# Side chains at the interface of a minibinder and a Weissella methyltransferase

The surface covered by the binder lay on the methylated-DNA--[protein]-cysteine S-methyltransferase from Weissella. It spanned the start of a helix, neighboring strands and nearby loops, and it mixed charged and polar side chains with a little exposed hydrophobic surface.

Target sequence: MDRLYYDVVSVADAELIIASTDQGLAFVGSPNAGLEEIQKFYPTYELVQDSGLNKSVSQRLNSYFQGQNVLEEIQCDIHGTDFQESVWSALRNVPYGTTQTYQQIADAIGKPKAARAVGTAIGRNPVLMVVPCHRIVSKNKGGSGYRGGLEMKKRLLELER

The starting design, a 70-residue minibinder: NKPPRPRAEVDAGKRELRARLEASEGSEDKAMDALIRFMRDARKLGFVDAQLEEFRNVFRAYLDEVDRRQ

Predicted structure:
Amino acid sequence: MDRLYYDVVSVADAELIIASTDQGLAFVGSPNAGLEEIQKFYPTYELVQDSGLNKSVSQRLNSYFQGQNVLEEIQCDIHGTDFQESVWSALRNVPYGTTQTYQQIADAIGKPKAARAVGTAIGRNPVLMVVPCHRIVSKNKGGSGYRGGLEMKKRLLELER
Amino acid sequence: NKPPRPRAEVDAGKRELRARLEASEGSEDKAMDALIRFMRDARKLGFVDAQLEEFRNVFRAYLDEVDRRQ
């Protein structure tokens, strides 16, 4: 049975569940969500609490919520379809403190007619904040979702200004 | 199912991993990078899950020792 090693990180006024393998960070959860959220992404994994494997990420998340740009170098161990991985990789190229549209991501991955599918892949991002889907907005500034909730999305965008 | 790697190779791997962890001089970022690289190589060499867990225990013990030094 494959294992995910999880820990709880207290940031601002929320708790985040994070989870890693020995190859990198695999999950960052919604604010104040339970371990059940991991099950949606990793239904066959055994969940084992392990602060050691998550210690570096926990420290960087705390620094990030203090206004430091320190998430870009975190090694991730995430897997999906080729399309999903291309989208998530493109998200990691969106600079701290900036935003892009769903169409701009579709263009960046060479699939300019796929903006709706890009939005779906963005919604299935397993690693919030580190894979920065909060930086993707609609042209109309409304109607874009965020698995972590719109209040957190707004907070992250303000934090990164 | 692959057969387990020989005990001598596991013991040598534990010593090698420990040496890389000590070289990180208490930096948790460097220690984690060393673990990632070592475990990637260990999987390529065919160490089985139980042996990989032995390597993870070396990492945990190292971090516990670092915490006690503080």
């Amino acid at each position: 049975m494959d294992r995910l090693y999880y820990d709880v990180v207290s940031v601002a006024d929320a708790e985040l569940i994070i989870a890693s393998t020995d190859q990198g960070l695999a999950f960052v959860g919604s604010p104040n969500a339970g371990l059940e959220e991991i099950q949606k992404f990793y239904p066959t994994y055994e969940l084992v609490q392990d602060s050691g494997l998550n210690k570096s990420v926990s420290q960087r998340l705390n620094s990030y919520f203090q206004g430091q740009n320190v998430l870009e170098e975190i090694q991730c161990d995430i897997h999906g379809t080729d399309f999903q991985e291309s989208v998530w990789s493109a998200l990691r190229n969106v600079p701290y403190g900036t935003t892009q549209t769903y169409q701009q991501i579709a263009d960046a991955i060479g699939k300019p007619k796929a903006a709706r599918a890009v939005g779906t892949a963005i919604g299935r991002n397993p690693v919030l904040m580190v894979v920065p889907c909060h930086r993707i907005v609609s042209k109309n500034k409304g109607g874009s979702g965020y698995r972590g909730g719109l209040e957190m999305k707004k907070r992250l965008l303000e934090l990164e200004r | 199912n692959k057969p387990p790697r020989p005990r001598a190779e596991v013991d040598a791997g534990k010593r090698e991993l420990r040496a890389r962890l000590e070289a990180s001089e208490g930096s948790e970022d460097k220690a984690m990078d060393a673990l990632i690289r070592f475990m990637r190589d260990a999987r390529k060499l065919g160490f089985v899950d139980a042996q990989l867990e032995e390597f993870r225990n070396v990492f945990r013990a190292y971090l516990d020792e670092v915490d006690r030094r503080q």

Binder helix 2 ran from the target helix (L53, K55, S56, Q59 and R60) to target loop residues D22, Q23 and Q75. Binder helix 3 reached from target strand residues R3 and Y5, past D22 and D50, to the same target helix.

All structures and effects on binding described here came from computational prediction, so they are plausible estimates and not measurements. Each round made one or more swaps in the binder and compared the variant with the current lead, the best design up to that point.

## Helix 2 and the target loop at D22 and Q23

Round 1 made the swap I36T in helix 2, where the isoleucine had rested against target Q23 and Q75 and formed a backbone hydrogen bond with Q23. The swap was predicted to diminish binding, and the starting design stayed in place. The variant could not be placed reliably on the target. Threonine is smaller and more polar, so it probably covered the glutamine side chains less well.

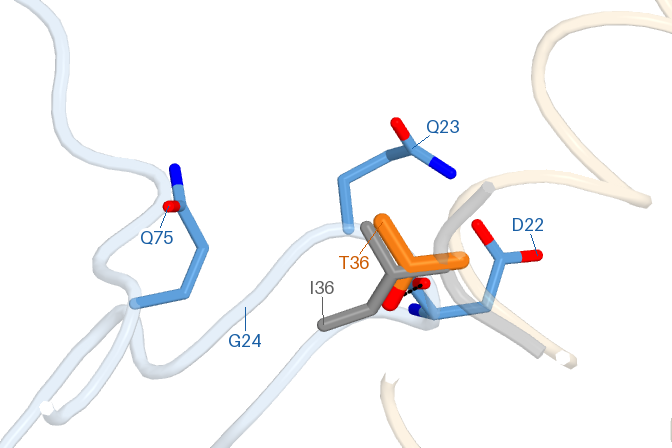
I36T beside target D22, Q23, G24 and Q75, with the old side chain in gray, the new one in orange and target residues in blue. Each close-up shows one of several predicted models, with close polar atoms joined by dashes; some don't hold up in repeat predictions, and the text doesn't count them.

Round 2 tried M39S one turn further along, replacing a methionine that lay against target D22. This was predicted to boost binding, and the variant became the current lead. Serine kept the contact with D22, while binder L35 gained contact with target L53 and binder R40 formed a hydrogen bond to target Q23. A smaller side chain may have let helix 2 settle closer to the loop.

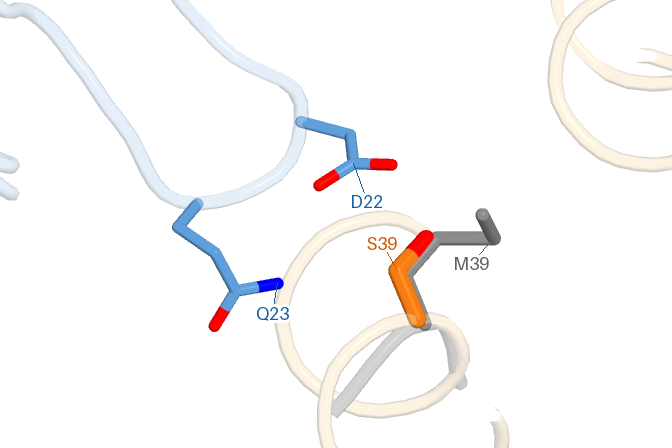
M39S with target D22 and Q23.

In round 3, R43A replaced the helix 2 arginine that formed a salt bridge with target D22. Predicted binding diminished sharply, and no dependable complex emerged. Alanine has neither the charge nor the reach to pair with an aspartate, which suggested that this bridge helped anchor the helix.

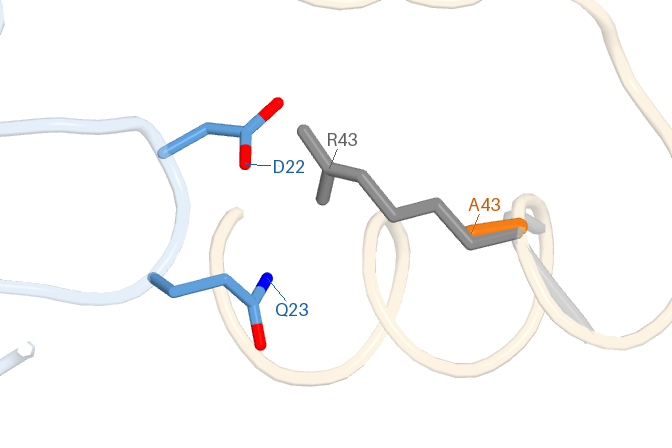
R43A overlaid on the earlier design's pose, with target D22 and Q23.

Round 4 combined L35S/R43L in helix 2. The leucine had touched target D22 and L53, and the arginine had paired with D22. Together the swaps were predicted to diminish binding greatly, and the binder's position was uncertain. Losing the salt bridge could have been enough, given round 3, but the cost of trading hydrophobic contact for a serine could not be separated from it.

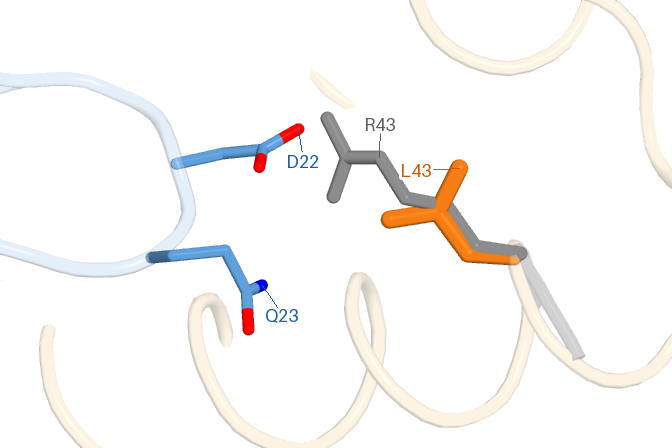
R43L superimposed on the earlier design's pose, near target D22 and Q23.

## Helix 3 beside target D50 and G52

Round 5 introduced L63V in helix 3, where the leucine sat over target G52. Predicted binding was essentially unchanged, and the current lead kept its leucine. Valine only grazed target G52 and K55, so close packing at this spot seemed to contribute little.

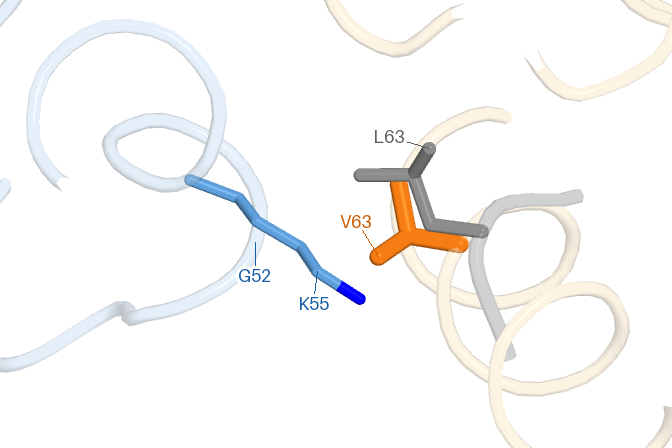
L63V with target G52 and K55.

The swap in round 6 was R60H, at a helix 3 arginine that both leaned on target D50 and formed a salt bridge with it. A large drop in binding was predicted, with no clear docking arrangement. Histidine is shorter and mostly uncharged at neutral pH, which likely made it a poor partner for the aspartate.

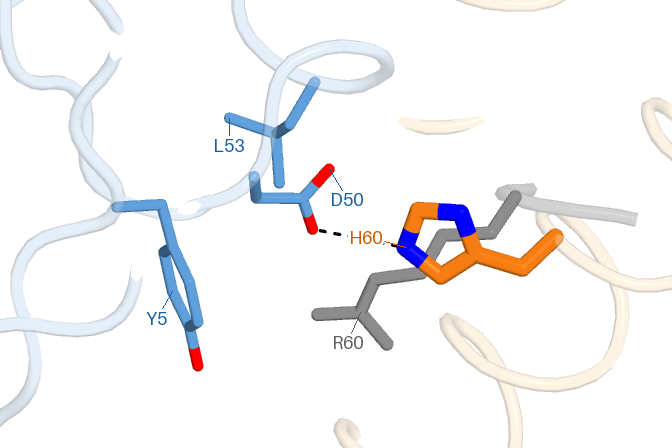
R60H among target Y5, D50 and L53.

## Polar contacts at target Q23, D50 and K55

Round 7 made R40V in helix 2, at the arginine that had hydrogen-bonded to target Q23 since round 2. It was predicted to diminish binding severely, and the variant had no well-defined placement. Valine's side chain cannot donate a hydrogen bond, and its branching near the backbone suits a helix less well. Either effect might have been responsible.

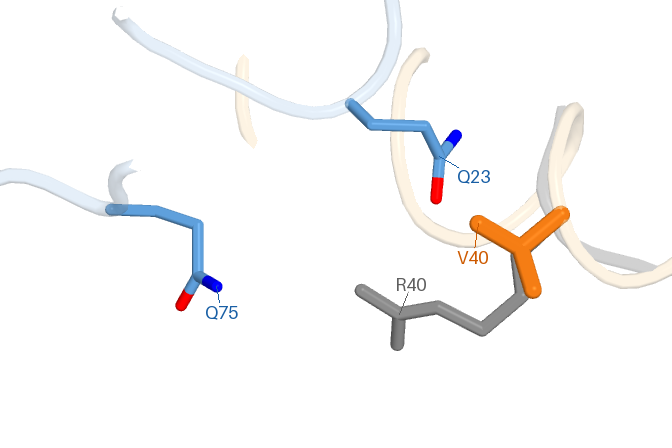
R40V laid onto the earlier design's pose, with target Q23 and Q75.

Round 8 paired S24A/I36R. Binder S24, in helix 1, had no lasting contact with the target, whereas I36 lay across target Q23 and Q75. Predicted binding fell steeply, and the complex could not be modelled with confidence. Round 1 made the loss of isoleucine the likelier cause, although neither swap was tried alone.

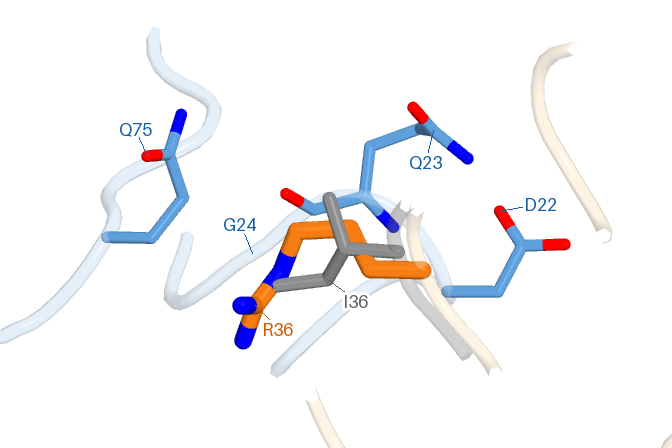
I36R with target D22, Q23, G24 and Q75.

Round 9 exchanged the binder arginine paired with target D50 for asparagine, R60N. The variant was predicted to bind far more weakly, and its orientation remained unresolved. Asparagine, like histidine, can form hydrogen bonds, so the two results suggested that D50 called for arginine's length and positive charge beyond simple polarity.

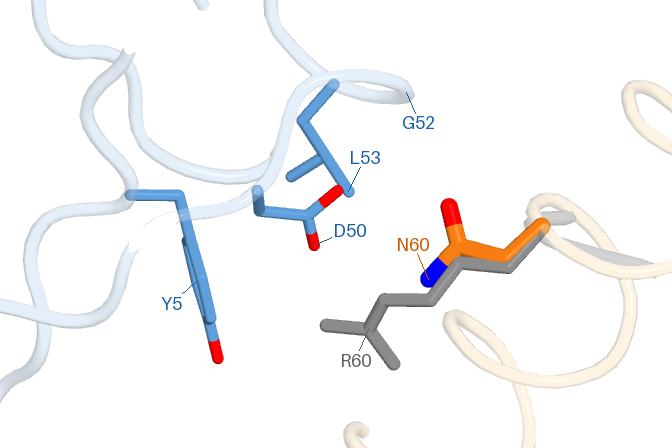
R60N overlaid on the earlier design's pose, with target Y5, D50, G52 and L53.

In round 10, D67N altered the aspartate near the end of helix 3 that formed a salt bridge with target K55. The swap was predicted to diminish binding and was not kept. Asparagine still reached K55, but through a hydrogen bond. Because the two side chains are almost the same shape, the loss most likely reflected the missing negative charge.

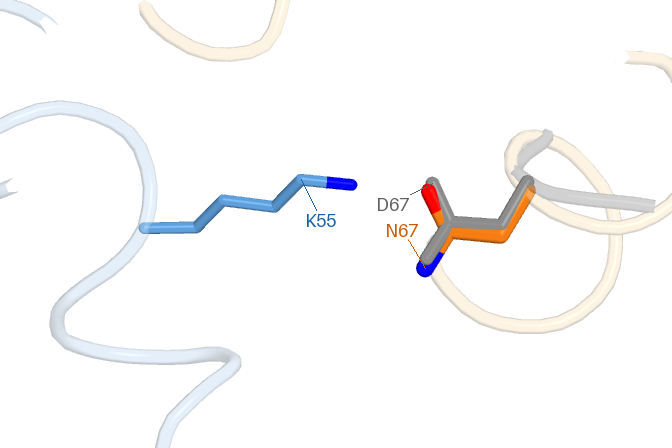
D67N opposite target K55.

## The start of helix 2 and the target helix

Round 11 brought in E25G/D33Q, the first in the loop before helix 2 and the second within that helix. Neither acidic residue had touched the target consistently. The pair was predicted to boost binding and joined M39S in the current lead. The new residues made no steady contact either, and binder L35 lost its contact with target L53, so the contacts did not explain the gain. A more flexible loop or less negative charge near an acidic target might have helped, but neither swap could be credited alone.

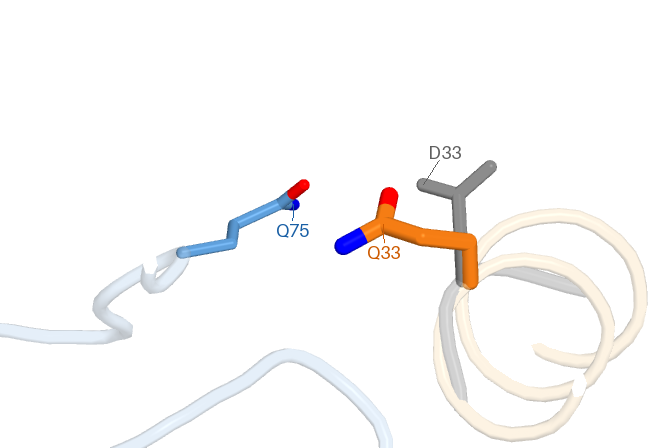
D33Q with target Q75.

Round 12 tested M32Q/L35I in helix 2. The methionine had brushed target T21, L53 and S56, and the leucine had rested on target D22. Predicted binding was greatly diminished, with no trustworthy placement of the binder. Glutamine added polarity near target L53 and isoleucine moved a branch closer to the backbone, so either or both could have spoiled the fit.

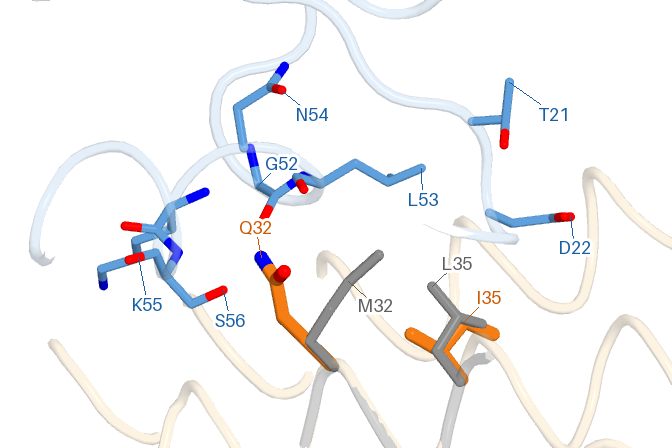
M32Q/L35I superimposed on the earlier design's pose, with target residues including T21, D22, L53 and S56.

Round 13 changed that leucine beside target D22 on its own, with L35R. This was predicted to diminish binding substantially, and no convincing complex formed in the model. Although arginine could in principle pair with D22, position 35 also lay near target L53, where a long, charged side chain was probably hard to accommodate.

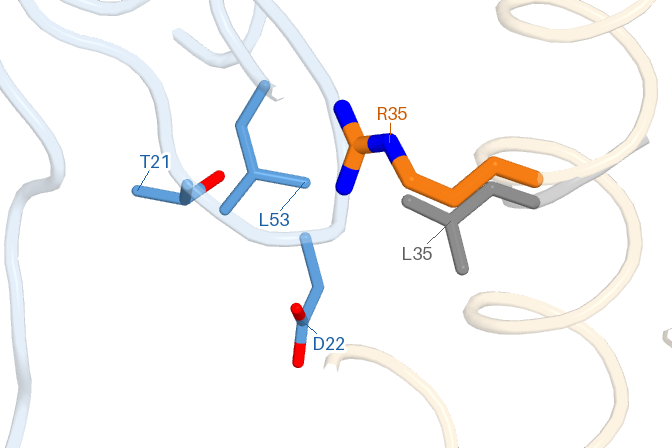
L35R with target T21, D22 and L53.

Round 14 made E28V at the start of helix 2. The glutamate had lain along target K55, forming a salt bridge with it and a hydrogen bond with target Q59. The swap was predicted to boost binding greatly and was carried into the current lead. Valine nestled against target K55 and S56, and binder D29 regained a hydrogen bond to S56 seen in the starting design. Exposed salt bridges compete with water, and covering the lysine's hydrocarbon stem may have been worth more here, especially as binder D67 already offered K55 a negative charge.

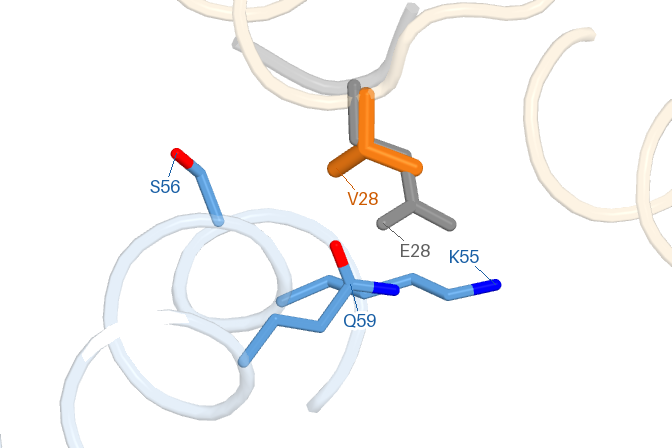
E28V with target K55, S56 and Q59.

## Both helices around target Y5, D22 and L53

Round 15 combined S39L/R56V. Binder S39 had touched target D22. Binder R56, in helix 3, had lain against target Y5 and D22, with a hydrogen bond to the first and a salt bridge to the second, despite the nearby positive charge of target R3. The pair was predicted to diminish binding sharply and left the binding mode undetermined. Added bulk at 39 and the loss of arginine's contacts were both plausible causes.

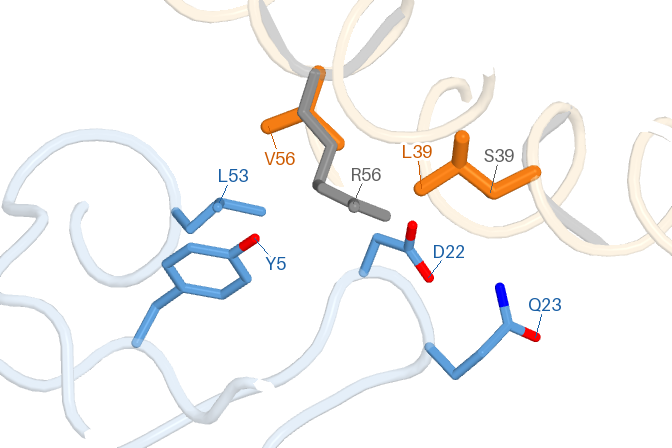
S39L/R56V laid onto the earlier design's pose, with target Y5, D22, Q23 and L53.

In round 16, S39W alone replaced the serine next to target D22. Predicted binding dropped far below that of the current lead, and the variant found no reliable seat. The rigid tryptophan ring probably crowded the target loop, in keeping with the advantage of serine over methionine.

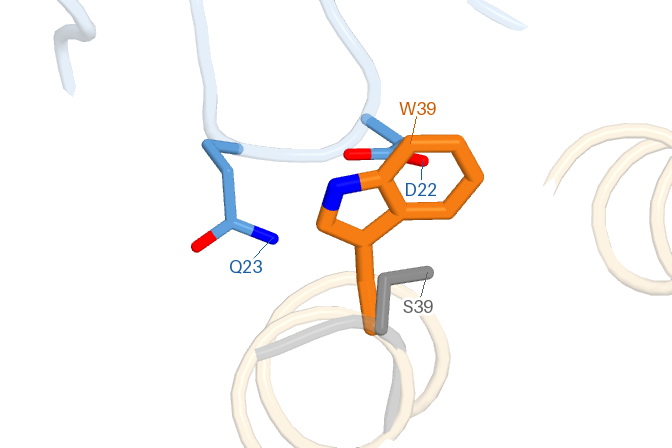
S39W overlaid on the earlier design's pose, with target D22 and Q23.

Round 17 made R56N, at the binder arginine spanning target Y5 and D22. This was predicted to diminish binding heavily. The binder adopted a different pose, with N56 against target L150 and hydrogen-bonded to target E151 and K154. Asparagine was probably too short, and lacked the charge, to hold Y5 and D22, so its new contacts likely signalled that the original arrangement had lost an anchor.

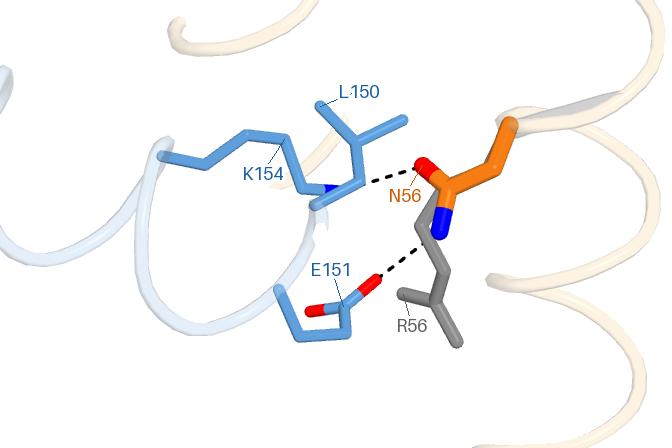
R56N with target L150, E151 and K154, the old binder laid onto the variant's pose.

Round 18 tried M32H, at the helix 2 methionine in light contact with target T21, L53 and S56. A large loss of binding was predicted. Histidine hydrogen-bonded to the backbone of target L53 and pressed against S56, while binder R56 gained contact with L53. However, binder L35 and R56 no longer packed against target D22, and binder I36 lost its backbone hydrogen bond to target Q23. The polar ring seemed to gain a local bond at the expense of the fit along the loop.

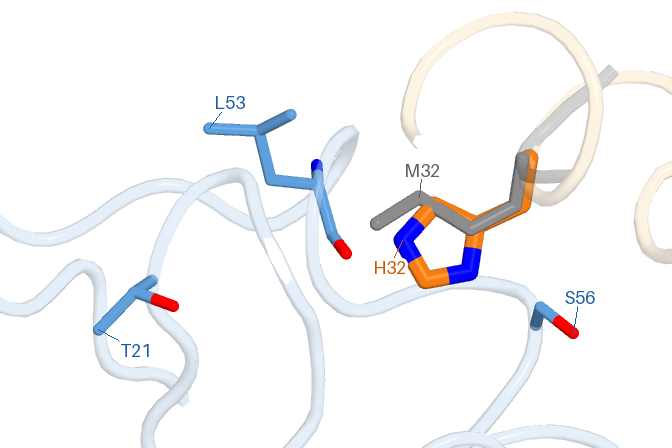
M32H with target T21, L53 and S56.

Round 19 made F59E in helix 3, where the phenylalanine had covered target L53. The swap was predicted to diminish binding greatly, and no credible docked structure resulted. Glutamate likely removed a hydrophobic contact while placing a charge against a leucine that could not compensate for it.

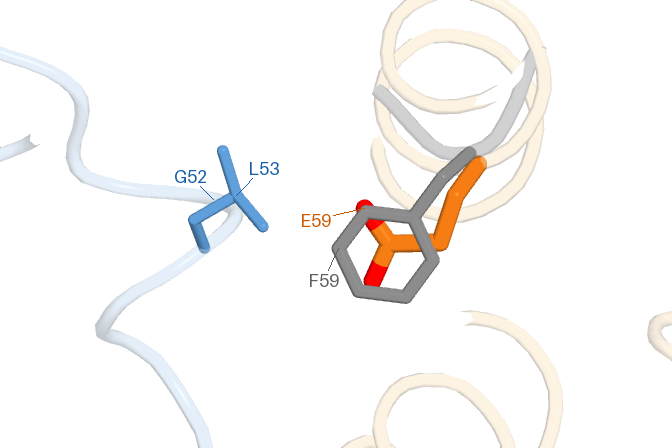
F59E superimposed on the earlier design's pose, with target G52 and L53.

## The interface as a whole

The best design overall was the lead from round 14, carrying E25G/E28V/D33Q/M39S. It was predicted to bind far better than the start, and its interface was modelled with confidence.

Final sequence: NKPPRPRAEVDAGKRELRARLEASGGSVDKAMQALIRFSRDARKLGFVDAQLEEFRNVFRAYLDEVDRRQ

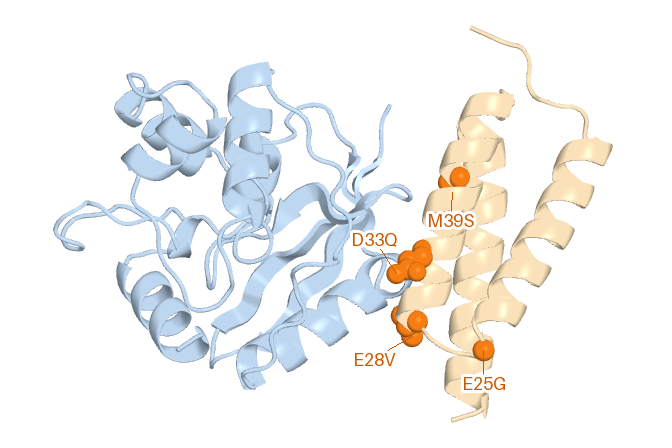
The final complex, with the target in pale blue, the binder in pale orange and side chains that differ from the start as orange spheres.

The predictions favored long, positive side chains opposite the target's aspartates: binder R43 and R56 at target D22, and binder R60 at target D50. They also preferred arginine to valine at binder position 40, and a negative charge at 67, facing target K55. Binder D49 and E53 paired with target R3 in the final model, but neither was varied.

Among these charges, the favored binder residues were mostly hydrophobic: valine at 28 against target K55 and S56, methionine at 32, leucine at 35 and phenylalanine at 59 around target L53, and isoleucine at 36 over target Q23 and Q75. Binder position 39 did best with a small serine, while 63 accepted leucine or valine. The benefit of E25G/D33Q was seen only as a pair.

The changes to avoid in the binder, by these predictions, were replacing the interface arginines with shorter neutral residues, neutralizing D67, adding bulk at 39, and putting polar or charged side chains at 32, 35, 36 or 59.